# Shaping a nanobody against a bacterial cupin protein

The target is a bacterial (S)-ureidoglycine aminohydrolase cupin domain-containing protein.

Target sequence: MNPNRKGHPLSLLKSVDTNPSFSPNESKALPERVIAGDPAFKTWAQDAAKDDLVHTGVWEATPGETRSIKGETFEFCHILSGVVEITPDAGDTVTYRAGDSFVMKPGFTGVWKTIETVRKIYVTVG

Starting nanobody, numbered sequentially along its chain: DVQLVESGGGLVQPGGSLRLSCAASESNLSYHDMAWYRQGPGEQRELVAVIEAEYSISYADSVKGRFTISRDNAKNMVYLLMSNLRPEDTAVYYCNRGSGGPWGQGTQVTVSS

This is the structural model for those sequences.
């Protein structure tokens, strides 16, 4: 029996599983968001807090190019594996690899280009 | 065939509020990129709001600050909370997911005094 998983209706300390064994949800970008390729997404949603304002999980994308529009959302990303190039509409391309972290703040618009299948931890607020 | 069922529409006065719901009886919506669209009389269907699987959210300029998209993974539901409604928001509202699929019947929203 795992005491961290039993006897608690709501756990206040929760590990994020970066190599989860449970099945992801598989999805695609909205057609209006695809710029190039046919990227496919996997999402392992793992936590929600602050009245559903804060979400944490692991996400994966195969190679391809999509519009990234954050609107009112703040997103923290930590890259676990793979390679992504991010080109802000108002800036230069930045390449992120395993071990890199970045934020996309409310109002961000740009291009997410997955070069090698990328896996990230995400935290979204808003 | 997966059917998306929109509900919660109705007749409302300008400045009013409605909450629309999106469900699928045999599909898991909770972890897909989801969007709300609307189609006014004689108009093409337009994208209104998007919630991505990792909860990134965006809106059409015409509804920013007035509409809120959300999801409830436990209930397999996606919502659109519409506030400060205007006559130009009158339309049939639809939800759909990434990868696409057949459109539901939609839910009519009519904003009229």

All structures and binding effects described here are computed rather than measured, so they may be mistaken.

## 1. S56V

The first mutant carries S56V in the binder's CDR2, and predicted affinity rises sharply. Serine hydrogen-bonds to target K70 and E75. Valine gives up those bonds but stays against K70 and also meets target T73, while binder S58 loses its contact with target I69. A small, branched hydrophobic group probably suits the carbon-rich parts of lysine and threonine better than a hydroxyl does. This mutant becomes the current lead.

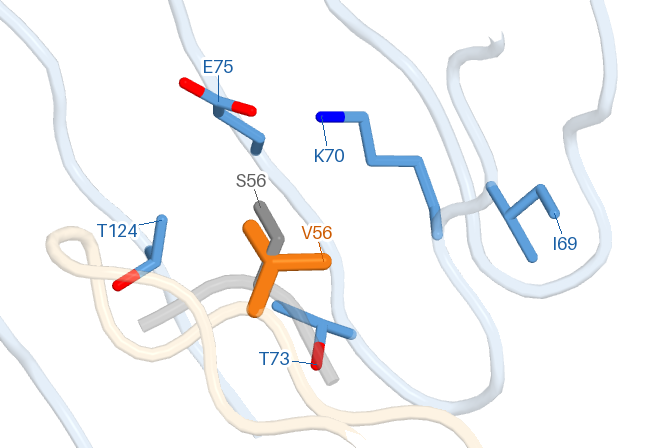
S56V beside target K70, T73 and E75, with the old side chain in gray, the new one in orange and target residues in blue. Here and below, any dashes link polar atoms that lie close in one sampled model; a bond that most other predictions lack is treated as absent in the text.

## 2. I57D

With I57D, also in CDR2, the nanobody is a far poorer predicted binder. I57 hydrogen-bonds through its backbone to target T73, whereas the mutant cannot be placed reliably on the target. Aspartate has the same backbone, so the trouble may be its negative charge near target E72 or its weaker preference for an extended chain.

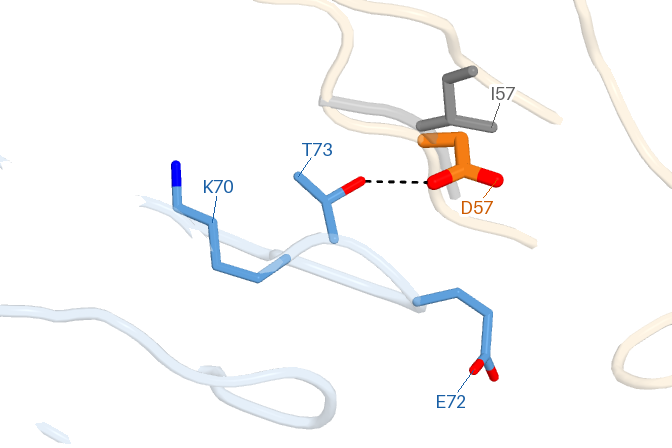
I57D with target K70, E72 and T73.

## 3. E54D

E54D shortens an acidic CDR2 side chain by one carbon, and the mutant underperforms the current lead in silico by a wide margin. Both acids form a salt bridge with target K120 and sit near the like charge of target E75. Aspartate, however, loses the hydrogen bond and packing with target W59, suggesting that it retains the repulsion while falling short of a useful partner. Binder H32 and S99 also lose contacts.

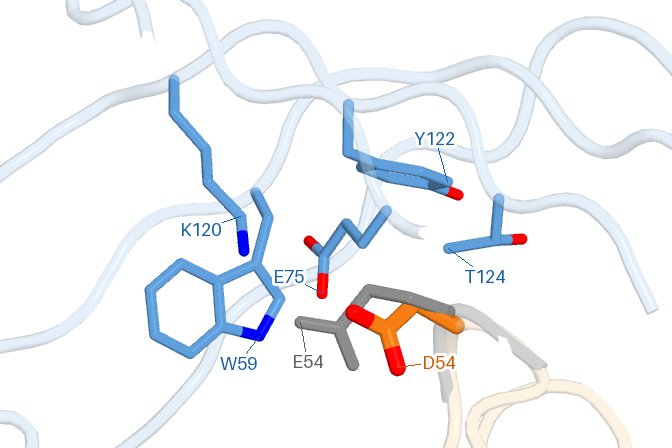
E54D among target W59, E75, K120, Y122 and T124.

## 4. V56L

Predicted affinity falls steeply with V56L in CDR2. Valine fits against target K70 and T73, but leucine yields no dependable model of the complex. Both are hydrophobic, so size and branching seem to matter here.

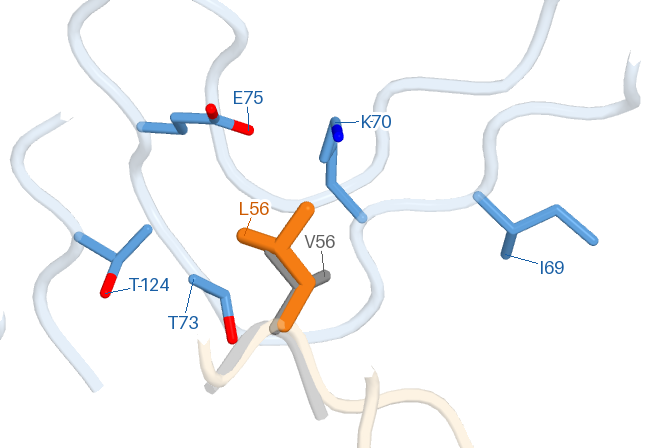
V56L near target I69, K70, T73 and E75.

## 5. S58R

The CDR2 substitution S58R makes a much poorer predicted binder. Serine hydrogen-bonds to target R33, and with arginine the binding arrangement becomes uncertain. A long, positive side chain would plausibly crowd and repel the target's own arginine.

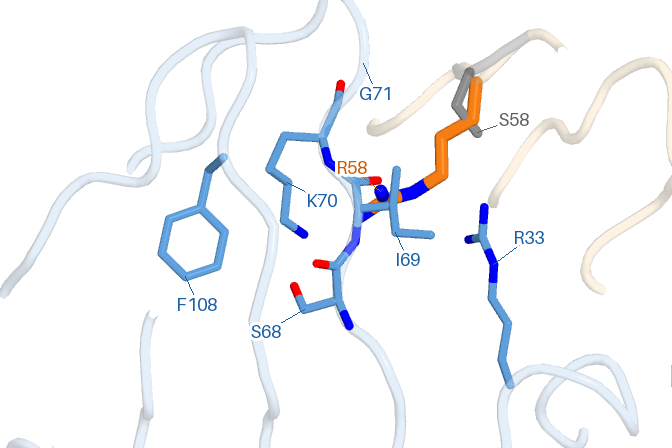
S58R laid onto the earlier design's pose, near target R33, I69 and K70.

## 6. S30A and A53V

Combining S30A in CDR1 with A53V in CDR2 decreases predicted affinity. Binder S30 only grazes target N25, and alanine finds no lasting partner. Valine at 53 rests on target T43, as alanine did. Nearby, binder Y31 loses target A45 and binder H32 loses target S27, hinting at a shift in CDR1 that either substitution could cause.

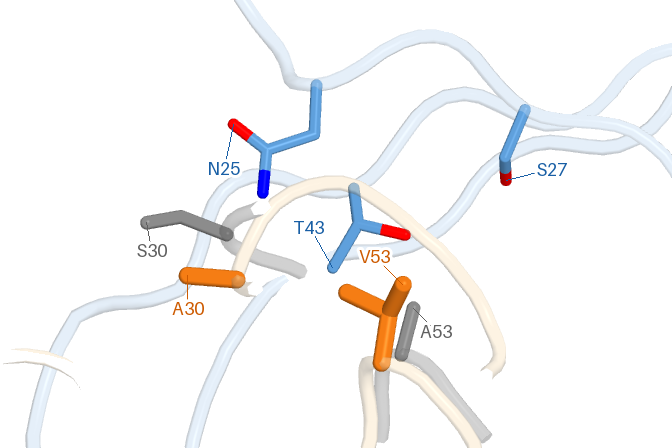
S30A and A53V with target N25, S27 and T43.

## 7. S99P

The CDR3 mutant S99P underperforms in silico. Serine lies against target K28, whereas proline meets target P31. Binder I57 gains a backbone hydrogen bond with target E72, but binder H32 loses target S27. The rigid proline ring may push the loop into a less favorable position.

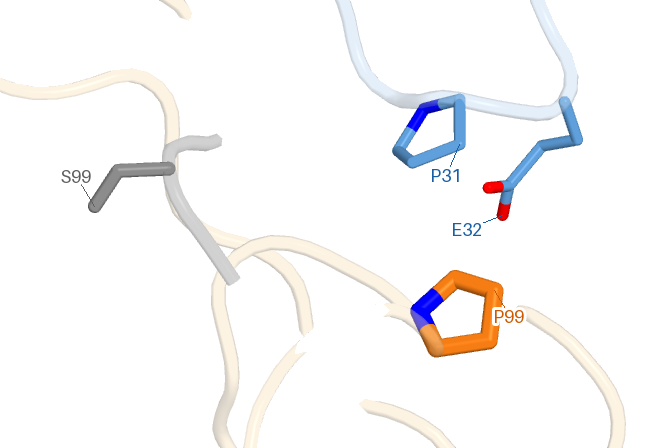
S99P near target P31 and E32, with the old binder laid onto the new pose.

## 8. V56E and S58A

When V56E and S58A enter CDR2 together, predicted affinity decreases greatly. The current lead uses these positions to contact target K70 and T73 and to hydrogen-bond to target R33, while the mutant has no trustworthy placement. Adding charge at a packing site and removing a bonding hydroxyl could each be costly, but their effects cannot be separated.

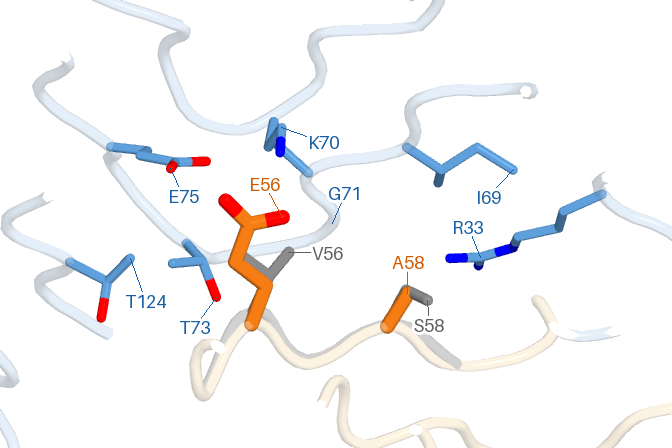
V56E and S58A laid onto the earlier design's pose, with target R33, K70, T73 and E75.

## 9. E54D and V56S

Pairing E54D with V56S in CDR2 gives a far poorer predicted binder. E54 reaches target W59 and K120, and V56 covers target K70 and T73. The mutant's contacts are too uncertain to read, but the result agrees with mutants 1 and 3, where serine at 56 and aspartate at 54 are each the less favored choice.

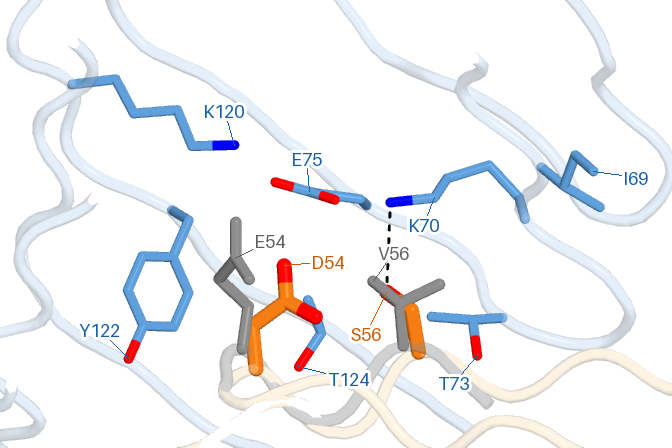
E54D and V56S with target K70, T73, E75, K120 and Y122.

## 10. A53P and V56S

This mutant carries A53P and V56S in CDR2 and underperforms heavily in silico. No clear binding geometry emerges to replace the contacts of A53 with target T43 and of V56 with target K70 and T73. Proline may strain the loop, although losing valine could explain much of the drop. The current lead still carries only S56V.

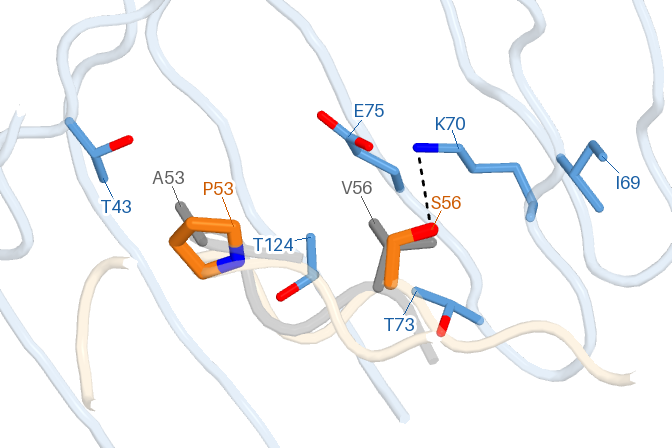
A53P and V56S near target T43, K70 and T73.

## 11. I57K

Predicted affinity increases with I57K in CDR2. The backbone hydrogen bond to target T73 remains, and another forms with the backbone of target E72. Lysine also reaches target G126 and hydrogen-bonds to its backbone, while binder Y59 settles against E72. A positive side chain plausibly suits a patch containing a glutamate and the end of the target chain, which would also fit the result for aspartate. I57K joins S56V in the current lead.

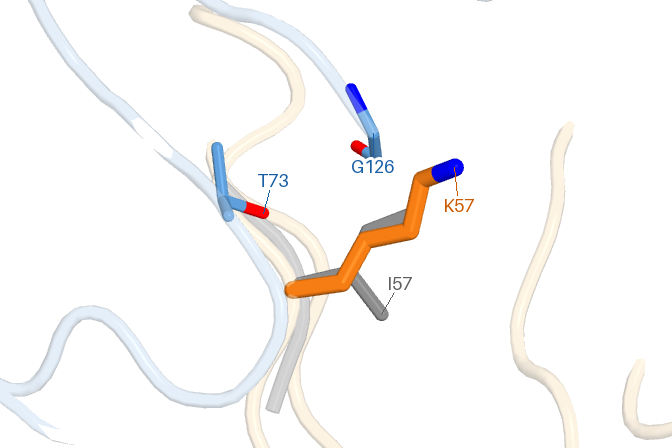
I57K with target T73 and G126.

## 12. H32T and E54V

With H32T in CDR1 and E54V in CDR2, the mutant outperforms the current lead in silico. Histidine by now only brushes target E26, whereas threonine sits against target S27. Valine keeps the packing with target W59 and Y122 and the backbone bond to target T124, and adds side-chain contact with T124. It sacrifices the hydrogen bond to W59 and the salt bridge to target K120, but removes a negative charge beside target E75. Binder A53 loosens from target T43.

Nonpolar packing may serve this aromatic patch better than a mix of attraction and repulsion, though neither substitution is tested alone. Both are carried forward.

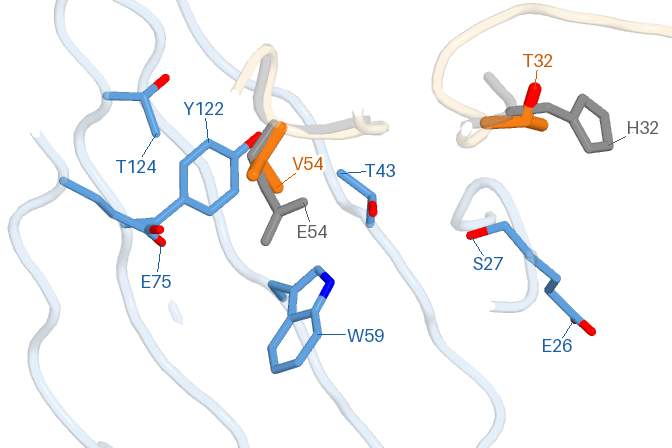
H32T and E54V with target E26, S27, W59, E75, Y122 and T124.

## 13. A53G and N96M

A53G in CDR2 and N96M in CDR3 together produce a better predicted binder. Position 53 only skims target T43 before and after, and methionine lightly touches target L30 where asparagine had no stable contact. The clearer changes lie elsewhere: binder Y31 gains target T43, and binder D33 meets target F41 and forms a backbone hydrogen bond to target S27. The pair may help indirectly by letting CDR1 settle closer, and both enter the current lead.

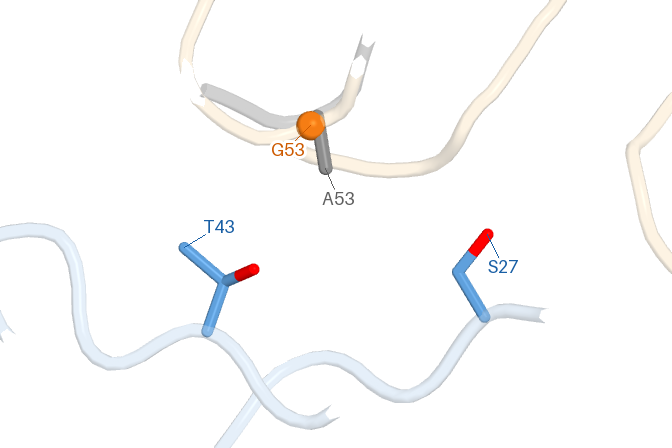
A53G beside target S27 and T43.

## 14. D33H

After D33H in CDR1, predicted affinity falls a long way. Histidine still lies against target F41, but the backbone hydrogen bond to target S27 disappears. The bulkier ring may displace the main chain, which is one way a side chain can affect a bond it takes no part in.

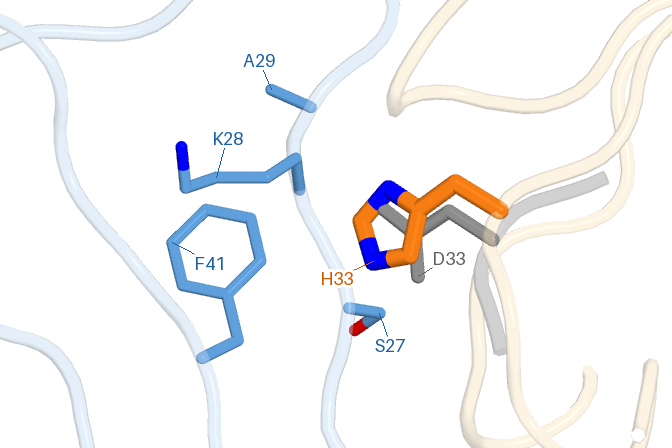
D33H with target S27, K28, A29 and F41.

## 15. Y55L

The CDR2 mutant Y55L is a much poorer predicted binder. Leucine contacts target H55, as tyrosine does, and adds a backbone hydrogen bond to target T73, with further gains at binder E52, V54 and S99. However, V54 loses target W59, and binder D33 loses target S27 and F41. The tyrosine ring may hold the nanobody in an orientation worth more than the new contacts.

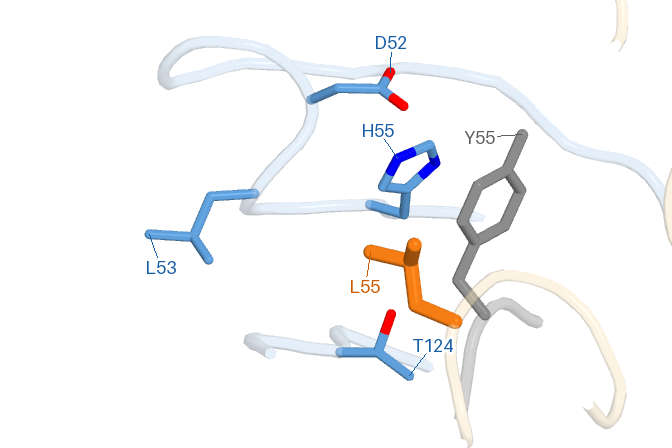
Y55L near target D52, L53, H55 and T124.

## 16. V54Y

V54Y places a large aromatic ring in CDR2, and predicted affinity decreases sharply. Tyrosine retains valine's contacts with target W59, Y122 and T124, reaches target E75 and hydrogen-bonds to target K120. Meanwhile, binder D33 leaves target F41, and binder K57 loses its backbone bond with target E72. The extra bulk seems to add local contact at the expense of the wider fit.

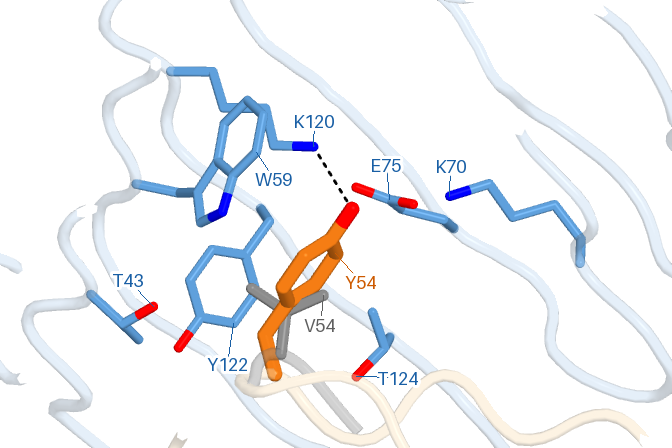
V54Y among target W59, E75, K120, Y122 and T124.

## 17. Y59G

The mutant bearing Y59G in CDR2 strongly underperforms in silico. Tyrosine leans on target E72, while glycine makes no persistent contact. The backbone bonds from binder K57 to E72 and from binder D33 to target S27 also go. Beyond the lost packing, glycine's flexibility may loosen this stretch of the binder.

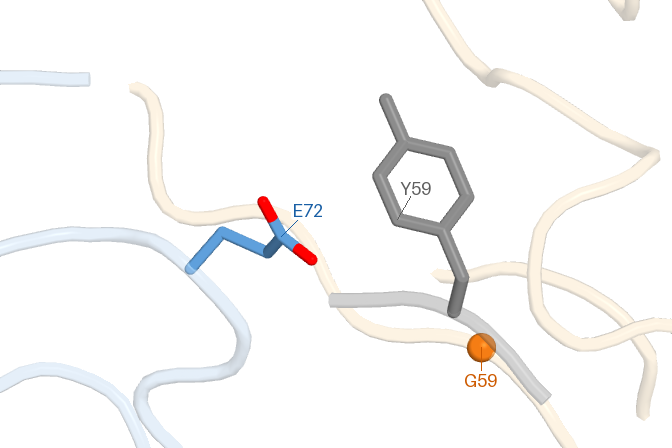
Y59G beside target E72.

## 18. V56Q

With V56Q in CDR2, predicted affinity falls steeply. Glutamine contacts and hydrogen-bonds to target I69 and K70 but lacks valine's packing with target T73. Binder D33 also loses target S27 and F41, and binder V50 loses target R33. As in the first mutant, hydrogen bonds at this position appear to be worth less than a compact fit.

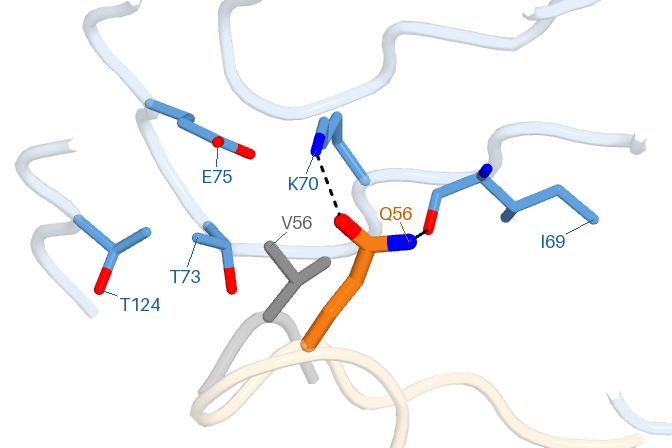
V56Q with target I69, K70, T73 and E75.

## The final design and what the target favors

The best design overall is mutant 13, a far better predicted binder than the starting nanobody. It carries H32T, A53G, E54V, S56V, I57K and N96M.

Final sequence: DVQLVESGGGLVQPGGSLRLSCAASESNLSYTDMAWYRQGPGEQRELVAVIEGVYVKSYADSVKGRFTISRDNAKNMVYLLMSNLRPEDTAVYYCMRGSGGPWGQGTQVTVSS

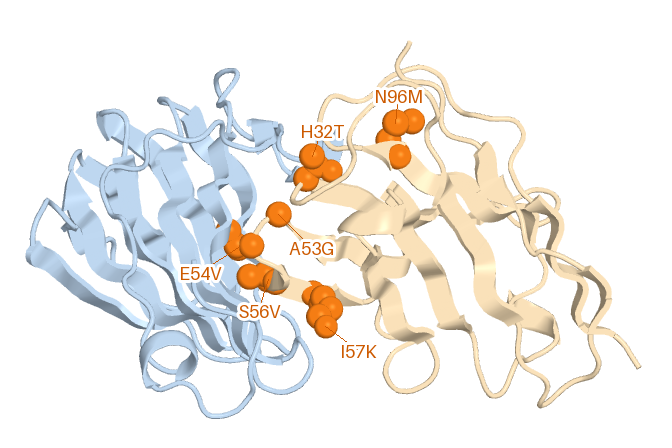
The final complex, with the target in pale blue, the binder in pale orange and side chains that differ from the start as orange spheres.

CDR2 carries much of the modelled interface. The predictions most clearly favor a small, branched hydrophobic valine at binder position 56, against target K70 and T73, and a positive lysine at 57, whose backbone bonds to target E72 and T73. They also favor keeping the aromatic rings of binder Y55 and Y59, on target H55 and E72, and the small, polar S58, which joins binder E52 in holding target R33. At binder position 54, a compact valine suits target W59, Y122 and T124, though its benefit is seen only together with H32T.

In CDR1, binder residues 30 to 33 engage target N25, S27, F41, T43 and A45. The favored combination is an aromatic Y31 with the short side chains of T32 and D33, accompanied by the pair G53 and M96. Binder A35 and V50 add hydrophobic contact with target L30, framework Y37 meets target E32, and binder S99 rests on target K28, where it is preferred to proline.

The predictions disfavor aspartate or tyrosine at binder position 54, serine or longer side chains at 56, aspartate at 57, arginine at 58 and histidine at 33. More broadly, they favor substitutions that leave CDR1 and CDR2 seated together over those that gain local contacts while loosening the rest of the interface.